Target: riboflavin kinase, from Bacteria (the sequence may be one domain of it).

Target sequence: MYQFWGKVRKSNQRGKKLGFPTANISLYRDIPEGIYISKTKIAERIYKSLTFIGIAKTFNEKKIQSETNILDFNANIYGKWISVELLKKIRNNQKFASSDELIAQMKKDAQAAREYFSNFPLSDDNRNVTPF

Starting binder, a 90-residue minibinder: EKKKEKVEIMVQVEPDGDISTLTIFVYVNNKLKLRKEIKVKNVTNKDVLKIIKKLVKKVTKGKKKVKIKKKVYKDDDGDIYYVVVIEILN

Backbone model:
Amino acid sequence: MYQFWGKVRKSNQRGKKLGFPTANISLYRDIPEGIYISKTKIAERIYKSLTFIGIAKTFNEKKIQSETNILDFNANIYGKWISVELLKKIRNNQKFASSDELIAQMKKDAQAAREYFSNFPLSDDNRNVTPF
Amino acid sequence: EKKKEKVEIMVQVEPDGDISTLTIFVYVNNKLKLRKEIKVKNVTNKDVLKIIKKLVKKVTKGKKKVKIKKKVYKDDDGDIYYVVVIEILN
């Protein structure tokens, strides 16, 4: 599965206002779109996460971006380098008719991630030790 | 069947006045193998292409069949990304 590094960009805060803040990275790599269970390394710590891979259009260009919601995490990491490892794709990207539908789906995604990690806990290499 | 290998080289150029930070990434089969940061005064496109040419030469040395695709991107912050995808068939 894919691994990538990137510097966290300023978010547009839309996810934060919905209760799901994200760490956003521009990828410029051909990574399949979707919603993934992931693990995210920040400095010496590893976190459980959800990562969205999607195409954002600018005027004349498509660019592939990642948006990572880091579970049980609440700090400003703008401008910091992070590493993300995609573990399992859980669904394709979807359009939502309302914010309520988006929030409901994001709650389901977070539940799926927590269930995944209850069955596949972070390894000994990642528990209370220096990661990767 | 023949073994396939994919190598992705990215050089991210972050300008800051006269000095640019170049961050070099090399991925082999989707996994990061190298991350290196250097600072270059008054960097030019030619300087970055020289770095890429050396890396491509190293990756493709002794390989019979390679396919190389190159792209350059500029983001809204003014950073420039040189991306090279190398597919190797042995």
């Amino acid at each position: 599965m894919y691994q990538f590094w990137g510097k966290v960009r300023k978010s547009n805060q839309r996810g934060k206002k919905l209760g799901f803040p994200t760490a956003n990275i521009s990828l410029y790599r051909d990574i399949p779109e979707g919603i993934y269970i992931s693990k995210t390394k920040i400095a010496e710590r590893i976190y459980k996460s959800l990562t969205f891979i999607g195409i954002a259009k600018t005027f004349n260009e498509k660019k592939i971006q990642s948006e990572t919601n880091i579970l049980d995490f609440n700090a400003n990491i703008y401008g910091k380098w992070i590493s993300v490892e995609l573990l399992k794709k859980i669904r394709n990207n979807q359009k939502f008719a309302s914010s309520d539908e988006l929030i409901a789906q994001m709650k389901k995604d977070a539940q799926a991630a927590r269930e995944y990690f209850s069955n596949f806990p972070l390894s000994d290499d990642n528990r209370n030790v220096t990661p990767f | 069947e023949k073994k396939k290998e994919k190598v992705e080289i990215m050089v991210q150029v972050e300008p800051d006045g006269d000095i640019s930070t170049l961050t070099i990434f090399v991925y082999v089969n989707n996994k990061l193998k190298l991350r290196k940061e250097i600072k270059v005064k008054n960097v030019t496109n030619k300087d970055v292409l020289k770095i890429i040419k050396k890396l491509v030469k190293k990756v493709t040395k002794g390989k019979k069949k390679v396919k190389i695709k190159k792209k350059v991107y500029k983001d809204d912050d003014g950073d420039i990304y040189y991306v090279v995808v190398i597919e190797i068939l042995n």

Nobody has measured binding here: every structure, contact and outcome below is computed by a structure prediction model.

## E8D and R35F

Problem: The first parent is the starting binder. Two replacements go in together: E8D in strand 1, which shortens an acidic side chain, and R35F in strand 3, which trades a positive charge for an aromatic ring. True or false: this pair would cost the binder some of its predicted binding to the target.

Solution: True, some predicted binding is lost. The contacts can't say why, because the model settles on no clear placement against the target for either the parent or the variant. The pair also came together, so neither replacement can be blamed alone. Both are dropped, and the starting binder remains the parent.

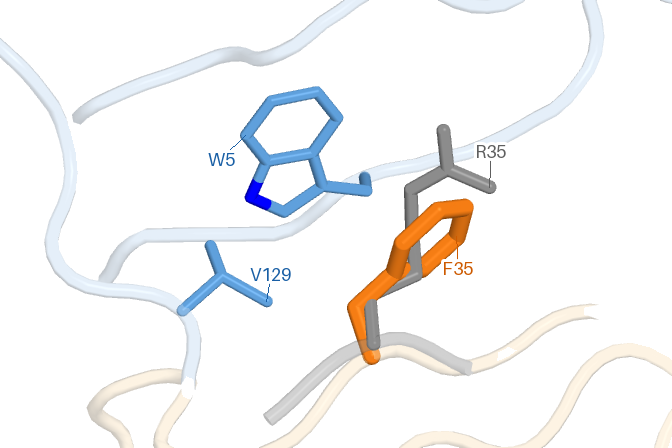
R35F on the binder, with the old side chain in gray, the new one in orange and the target's Trp5 and Val129 in blue. Dashes in these pictures mark polar contacts in a single prediction; the text goes by what most predictions agree on, which may be fewer bonds.

## F25V and Y73F

Problem: Phe25 sits in strand 2 of the binder and Tyr73 in strand 4. F25V swaps a ring for a small branched side chain, and Y73F removes only a hydroxyl. Does this pair sacrifice predicted binding strength?

Solution: No, predicted strength is preserved, at about the parent's level. In the variant, Val25 rests against the target's Trp5, while Phe73 makes only slight contact with the target's Leu27. The parent has no settled placement to compare with, so these contacts don't reveal what changed. Neither replacement is carried forward.

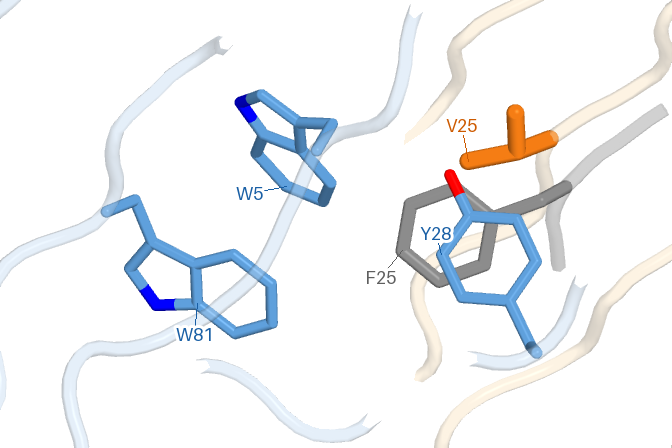
F25V on the binder, with the target's Trp5, Tyr28 and Trp81.

## N30G

Problem: Asn30 lies in the loop between strands 2 and 3 of the binder. N30G removes its side chain entirely. Is the N30G variant predicted to be worse at binding than the parent?

Solution: No, the two are predicted to be comparable. Gly30 forms a hydrogen bond with the target's Gln3, backbone to backbone. That kind of bond needs no side chain, which may be why glycine is tolerated, though the parent again offers no reliable contacts for comparison. The replacement isn't kept.

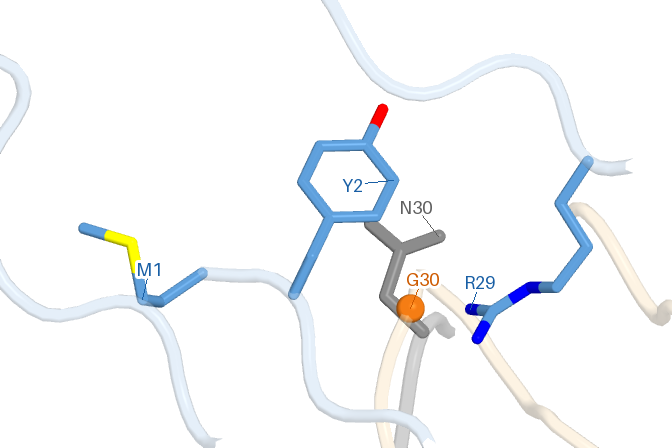
N30G on the binder, with the target's Met1, Tyr2 and Arg29.

## M10E and E37K

Problem: Met10 is in strand 1 of the binder and Glu37 in strand 3. M10E brings in a negative charge, and E37K reverses one from negative to positive. True or false: this pair would cost the binder some of its predicted binding to the target.

Solution: False; the variant is predicted to gain binding. Glu10 now lies at the edge of the target's Arg29, and Lys37 at the edge of the target's Trp81. Both contacts are slight. A negative charge near an arginine is a sensible match, so M10E may help, but the two replacements came together and the credit can't be divided. Both are carried forward, and this variant becomes the parent.

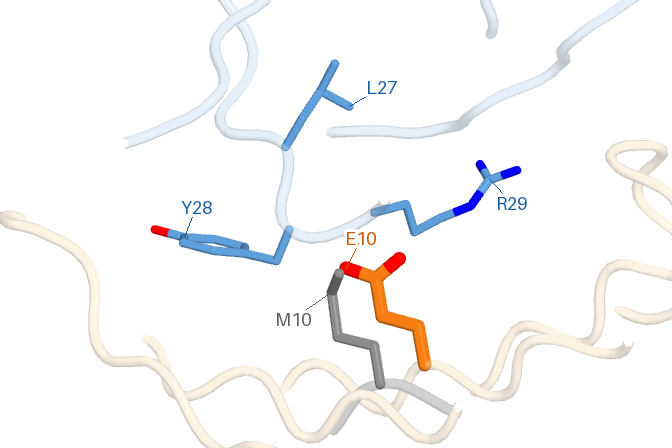
M10E on the binder, with the target's Leu27, Tyr28 and Arg29.

## Y73F

Problem: Y73F returns, this time alone and on the new parent. It takes the hydroxyl off a strand 4 tyrosine and leaves the ring. Does Y73F sacrifice predicted binding strength?

Solution: No, predicted strength is preserved. Tyr73 in the parent lies against the target's Tyr28, and Phe73 does the same. The ring probably supplies what matters here, with the hydroxyl adding little. Elsewhere, the binder's Asp76 loses a salt bridge with the target's Arg9, yet the ranking hardly moves. The parent keeps its tyrosine.

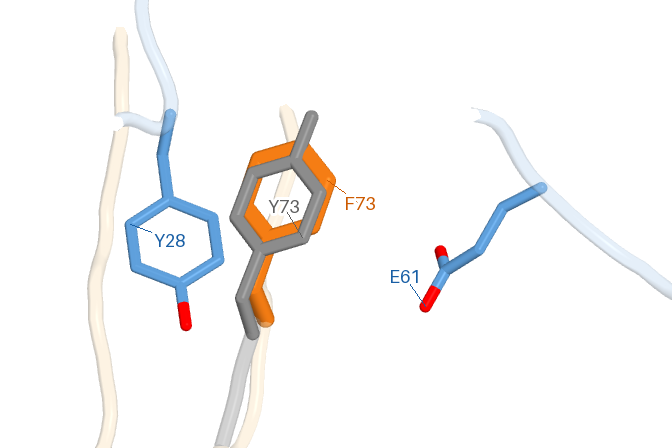
Y73F on the binder, with the target's Tyr28 and Glu61.

## E14I, Y27L, L32T and Y73V

Problem: Four replacements arrive at once: E14I in strand 1, Y27L in strand 2, L32T in strand 3 and Y73V in strand 4. Together they remove a charge and two aromatic rings, and put a polar residue where a greasy one was. Is this variant predicted to be worse at binding than the parent?

Solution: Yes, it is predicted to be worse. In the parent, Glu14 forms a salt bridge with the target's Lys7. Tyr27 lies against the target's Gln3, Phe4 and Arg29, and its side chain hydrogen-bonds to the backbone of the target's Trp5. Leu32 touches Trp5 and bonds to Gln3 through its own backbone, while Tyr73 covers Tyr28. In the variant the model no longer finds a settled placement, so none of these contacts can be relied on. Isoleucine can't replace a charge, nor leucine a tyrosine's hydroxyl, but the share of each replacement is unknown. All four are dropped.

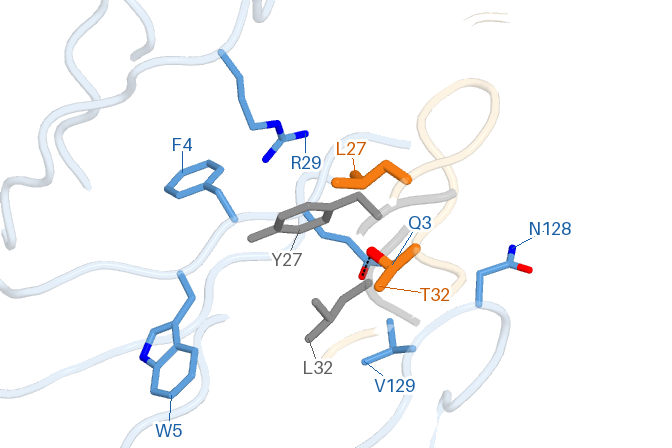
Y27L and L32T on the binder, with the target's Gln3, Phe4, Trp5, Arg29, Asn128 and Val129.

## Q12I

Problem: Gln12 sits in strand 1 of the binder, between Glu10 and Glu14. Q12I replaces a polar side chain with a greasy, branched one. True or false: Q12I would cost the binder some of its predicted binding to the target.

Solution: False; the binder is predicted to gain binding. Both the old glutamine and the new isoleucine lie against the target's Trp81, so the partner is the same and only the chemistry differs. A hydrophobic side chain likely suits that large aromatic surface better than a polar amide does. Q12I stands alone here, so the gain is its own. It is carried forward in the new parent.

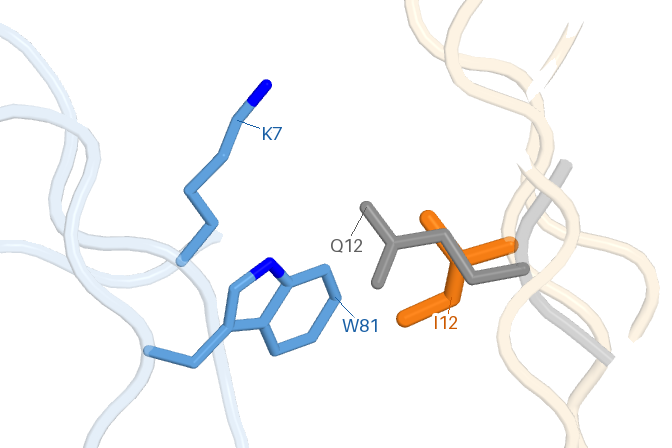
Q12I on the binder, with the target's Lys7 and Trp81.

## E14Y

Problem: Glu14 is two residues along the same strand. E14Y exchanges its negative charge for a large aromatic ring. Does E14Y sacrifice predicted binding strength?

Solution: Yes, a large share of predicted strength is sacrificed. Glu14 in the parent touches the target's Lys7 and Trp81 and forms a salt bridge with Lys7. Tyr14 keeps the contact with Trp81 but loses Lys7 altogether. The likely reason is charge: tyrosine has no negative group to pair with the lysine. The parent keeps Glu14.

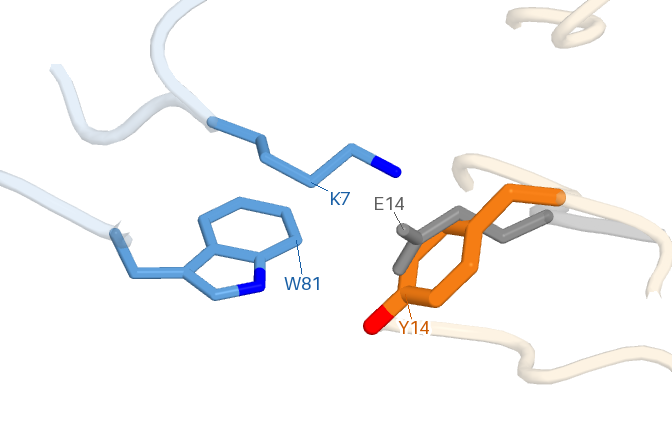
E14Y on the binder, with the target's Lys7 and Trp81.

## E14K, Y27D, N30E and Y81L

Problem: This variant carries E14K in strand 1, Y27D in strand 2, N30E in the loop after it, and Y81L in strand 5. Is it predicted to be worse at binding than the parent?

Solution: Yes, far worse. The parent's Glu14 pairs with the target's Lys7, and Tyr27 holds Gln3, Phe4, Arg29 and the backbone of Trp5. Asn30 touches the target's Tyr2 and shares a backbone-to-backbone hydrogen bond with Gln3, while Tyr81 lies against Ser26 and Tyr28. With all four replaced, the predicted placement falls apart. E14K would set a positive charge near the positive Lys7, a probable source of trouble, but the four can't be separated. None is kept.

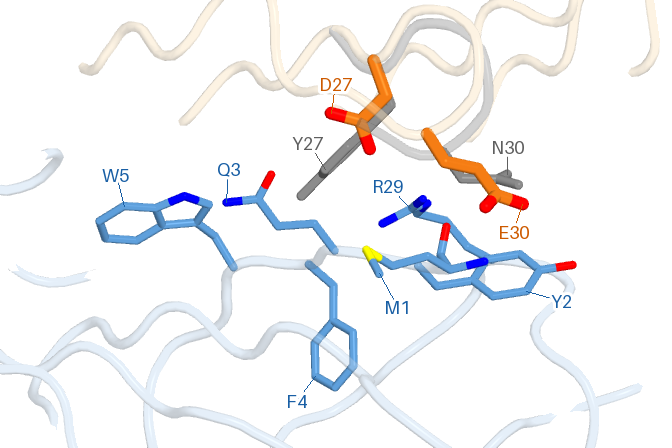
N30E and Y27D on the binder, laid onto the earlier design's placement, with the target's Met1, Tyr2, Gln3, Phe4, Trp5 and Arg29.

## F25Y and D77L

Problem: F25Y adds a hydroxyl to a ring in strand 2 of the binder. D77L, in the loop between strands 4 and 5, replaces an acid with a greasy side chain. True or false: this pair would cost the binder some of its predicted binding to the target.

Solution: True, and the predicted loss is large. In the parent, Phe25 lies against the target's Trp5 and Trp81, and Asp77 forms a salt bridge with the target's Arg9. The variant has no settled placement. Leucine can't form that salt bridge, which may contribute, but the effect of F25Y is not separated from it. The parent stays as it was.

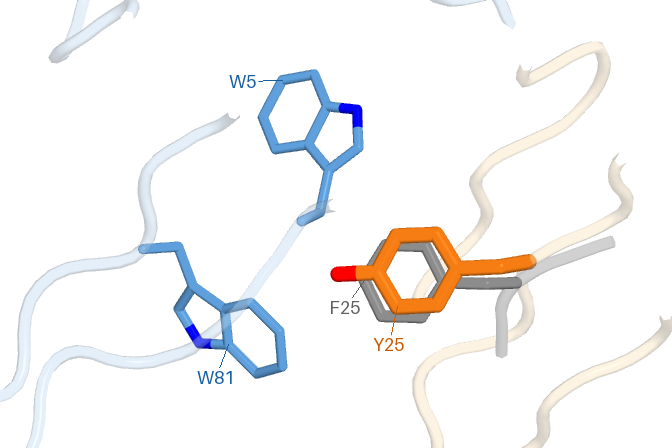
F25Y on the binder, with the target's Trp5 and Trp81.

## L32V, V72T, K74T and D77E

Problem: L32V trims a greasy side chain in strand 3 of the binder. V72T and K74T put threonines in strand 4, and D77E lengthens the acid in the following loop. Does this set sacrifice predicted binding strength?

Solution: No, predicted strength improves. Val32 keeps the backbone hydrogen bond to the target's Gln3 and the contact with Trp5, and now also touches Gln3's side of the interface. Residue 72 has no lasting contact before or after, and residue 74 only grazes Tyr28 in both. The clearest change is at 77. Asp77 had a salt bridge with the target's Arg9; Glu77 instead lies against Arg9 and Tyr78, and hydrogen-bonds to Tyr78 and to the backbone of Lys10. Glutamate's extra length may allow this wider reach, but four replacements share the credit. All four are carried forward in the new parent.

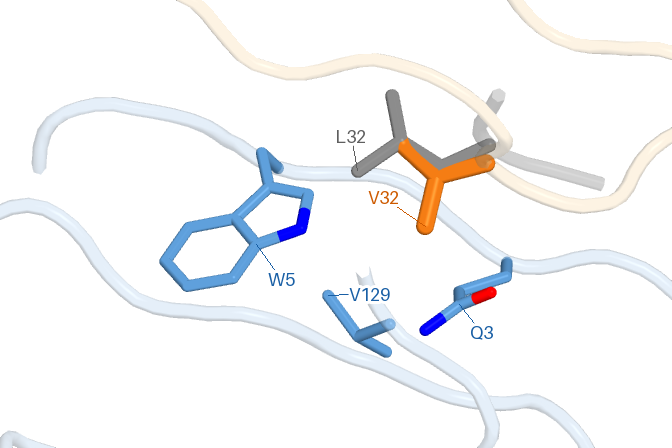
L32V on the binder, with the target's Gln3, Trp5 and Val129.

## E14W, N30L, K31V and K37L

Problem: Four polar or charged residues turn greasy: E14W in strand 1, N30L in the loop after strand 2, and K31V and K37L in strand 3. Is this variant predicted to be worse at binding than the parent?

Solution: Yes, far worse. The parent's Glu14 pairs with the target's Lys7, and Lys31 with the target's Glu85. Asn30 holds Tyr2 and Gln3, and Lys37 lies against Phe132. The variant loses its settled placement. Two salt bridges can't form without their charged side chains, a likely part of the cost, though the individual shares are unknown. All four are dropped.

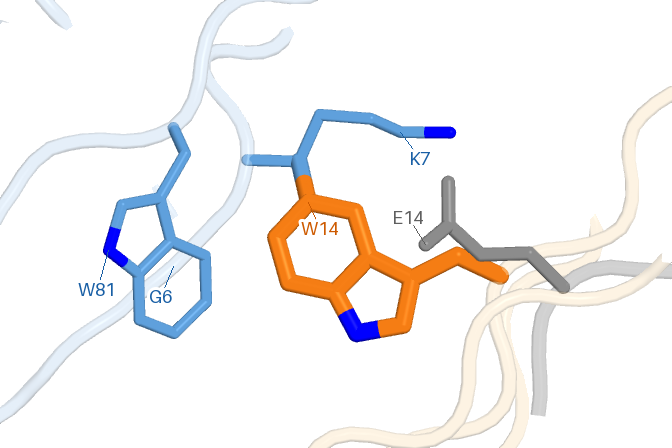
E14W on the binder, with the target's Gly6, Lys7 and Trp81.

## K71E

Problem: Lys71 sits in strand 4 of the binder. K71E reverses its charge. True or false: K71E would cost the binder some of its predicted binding to the target.

Solution: False; predicted binding is retained. Neither Lys71 nor Glu71 has a lasting contact with the target, which probably explains why even a charge reversal matters so little. The binder's Asp75 gains a hydrogen bond to the target's Ser26, without a visible benefit in the ranking. K71E is not carried forward.

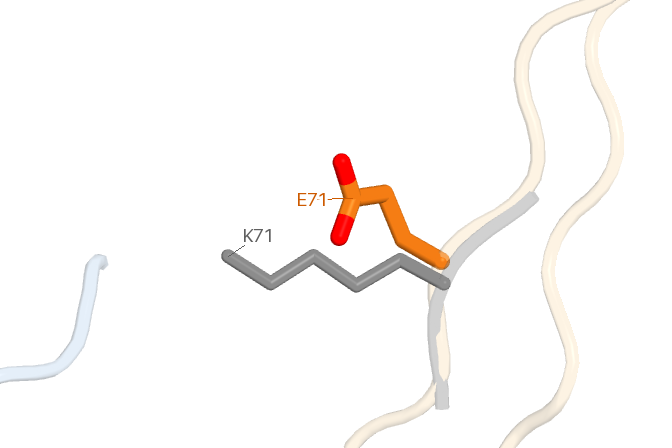
K71E on the binder, with no target residue close enough to be drawn.

## F25M, Y27E, K36I and K37Q

Problem: F25M and Y27E remove two neighboring rings from strand 2 of the binder, while K36I and K37Q remove two positive charges from strand 3. Does this set sacrifice predicted binding strength?

Solution: Yes, a large share of it. Met25 still touches the target's Trp5 but loses Trp81. Glu27 gains a salt bridge with Arg29, yet gives up Gln3, Phe4 and the hydrogen bond to Trp5's backbone. Lys36 loses a slight contact with Phe132, and Gln37 leaves Phe132 for Trp5. Farther off, Glu10 gains Arg29 and Thr23 gains Trp5, while Val32 loses Trp5 and Glu77 loses Tyr78. The new salt bridge evidently doesn't make up for the rest, perhaps because the lost rings had covered more of the target's surface. No single replacement can be blamed, and none is kept.

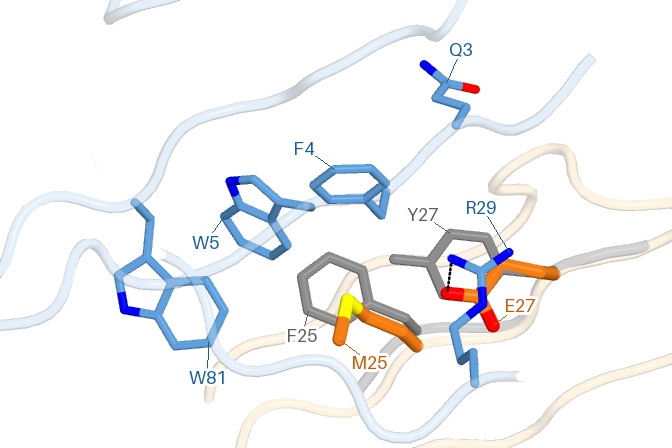
Y27E and F25M on the binder, with the target's Gln3, Phe4, Trp5, Arg29 and Trp81.

## E10I and V83Q

Problem: E10I takes the negative charge out of strand 1 of the binder, and V83Q puts a polar side chain into strand 5. Is this variant predicted to be worse at binding than the parent?

Solution: Yes, far worse, even though both new residues find partners. Ile10 lies against the target's Tyr28 instead of grazing Arg29. Gln83 touches Tyr28 and hydrogen-bonds to its backbone, where Val83 made only slight contact. Asn30 also gains a hydrogen bond to Arg29. Against that, Tyr27 picks up Trp5 but loses Gln3 and its bond to Trp5's backbone, and Lys31 loses its salt bridge with Glu85. Losing the acid near Arg29 may hurt too, but the pair isn't separated. The parent is unchanged.

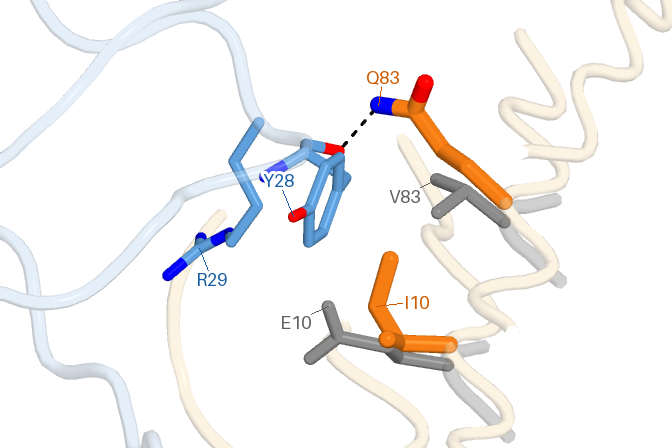
V83Q and E10I on the binder, with the target's Tyr28 and Arg29.

## F25Y and E77D

Problem: F25Y is back, now paired with E77D, which restores the shorter acid in the loop between strands 4 and 5. True or false: this pair would cost the binder some of its predicted binding to the target.

Solution: True, and the predicted loss is large. Tyr25 still lies against the target's Trp5 and Trp81, just as Phe25 does. Asp77 regains the salt bridge with Arg9 but loses Tyr78 and the backbone of Lys10. The shorter side chain probably can't serve all those partners. Whether the added hydroxyl at 25 also hurts isn't visible in the contacts. Neither replacement is kept.

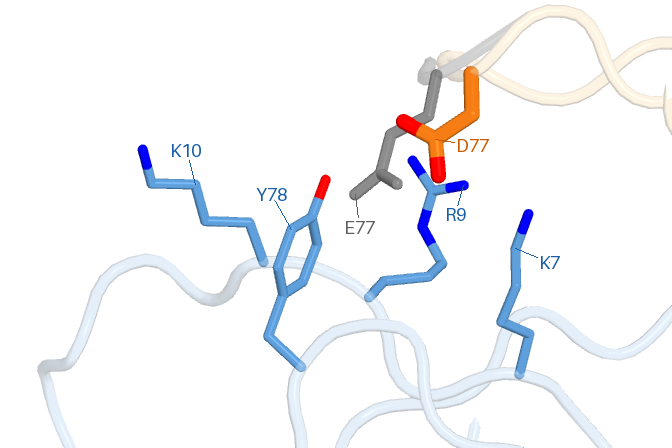
E77D on the binder, with the target's Lys7, Arg9, Lys10 and Tyr78.

## N30D, K33F, R35I and K37E

Problem: N30D adds a negative charge in the loop after strand 2 of the binder. K33F, R35I and K37E remove three positive charges from strand 3, the last by reversing it. Does this set sacrifice predicted binding strength?

Solution: Yes, some predicted strength is sacrificed. Asp30 keeps everything Asn30 had: the contact with the target's Tyr2 and the backbone bond with Gln3. The changes lie in strand 3. Phe33 loses a faint contact with Thr130, Ile35 keeps Trp5 but loses Phe132, and Glu37 only brushes Phe132, which Lys37 had covered. Elsewhere, Tyr81 gains a hydrogen bond to Arg9, and Asp79 loses its salt bridge with Lys7. Weaker cover over Phe132 is a plausible cause, not an isolated one. The parent stands.

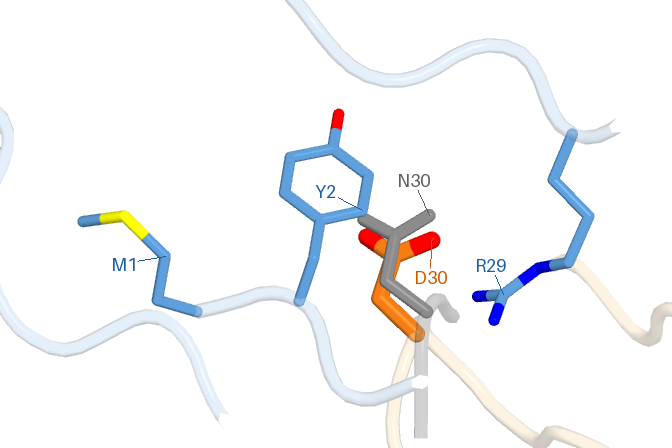
N30D on the binder, with the target's Met1, Tyr2 and Arg29.

## N45D

Problem: Asn45 sits in helix 1 of the binder. N45D gives it a negative charge at nearly the same size. Is the N45D variant predicted to be worse at binding than the parent?

Solution: No, they are predicted to be comparable. Neither Asn45 nor Asp45 has a lasting contact with the target, so a small effect is no surprise. N45D is not carried forward.

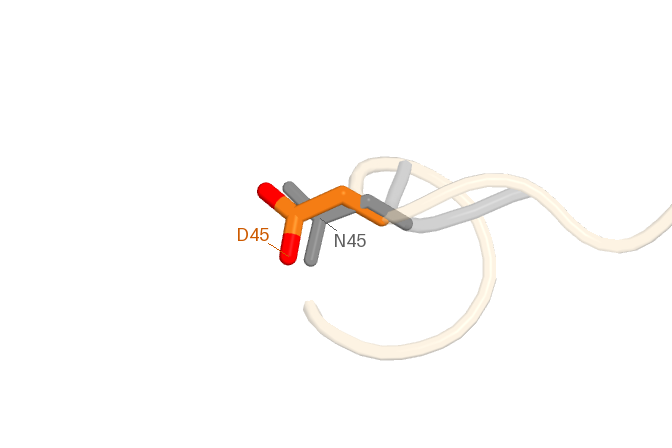
N45D on the binder, with no target residue close enough to be drawn.

## The final design

The overall best is the parent left standing: the starting binder plus M10E, E37K, Q12I, L32V, V72T, K74T and D77E. It is predicted to bind far better than the start, with a clearly settled placement.

Final sequence: EKKKEKVEIEVIVEPDGDISTLTIFVYVNNKVKLRKKIKVKNVTNKDVLKIIKKLVKKVTKGKKKVKIKKKTYTDDEGDIYYVVVIEILN

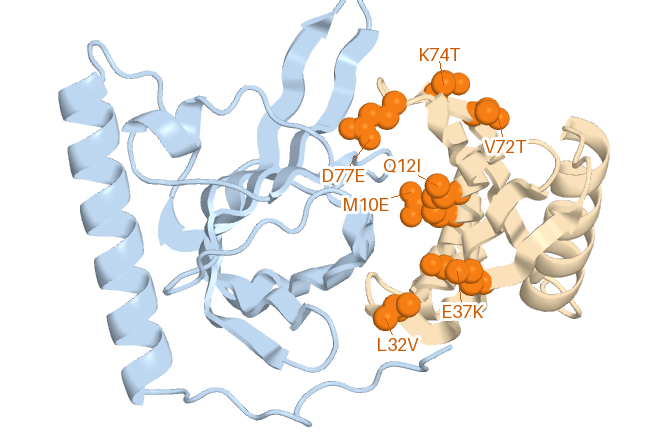
The whole final complex, with the target in pale blue, the binder in pale orange, and the side chains that differ from the start as orange spheres.

## What this target wants from a binder

The predictions favor a binder that pairs charges around the target's aromatic patches. The firmest lessons come from strand 1, where single replacements were tried. Position 12 favors a greasy side chain against Trp81, and position 14 favors glutamate, which pairs with Lys7. Every other residue tried at 14 came with a loss, though only tyrosine was tested alone.

In strand 2, the predictions favor phenylalanine at 25, against Trp5 and Trp81, and tyrosine at 27, which combines a broad surface with a hydrogen bond to Trp5's backbone. Replacing either in a settled design always came with a loss, but never alone. Position 73 needs a ring over Tyr28, and phenylalanine serves about as well as tyrosine.

Acids suit the target's basic residues: glutamate at 10 near Arg29, and glutamate at 77 by Arg9, Lys10 and Tyr78. In strand 3, a compact greasy residue at 32 fits beside Trp5, Lys31 pairs with Glu85, and Arg35 and Lys37 cover Phe132. The evidence for these comes from grouped replacements, so it is suggestive only.

What to avoid is losing the acid at 14, stripping the rings from strand 2, or clearing the positive charges from strand 3. Positions 45 and 71, away from the interface, tolerate a change of charge but offer little to gain.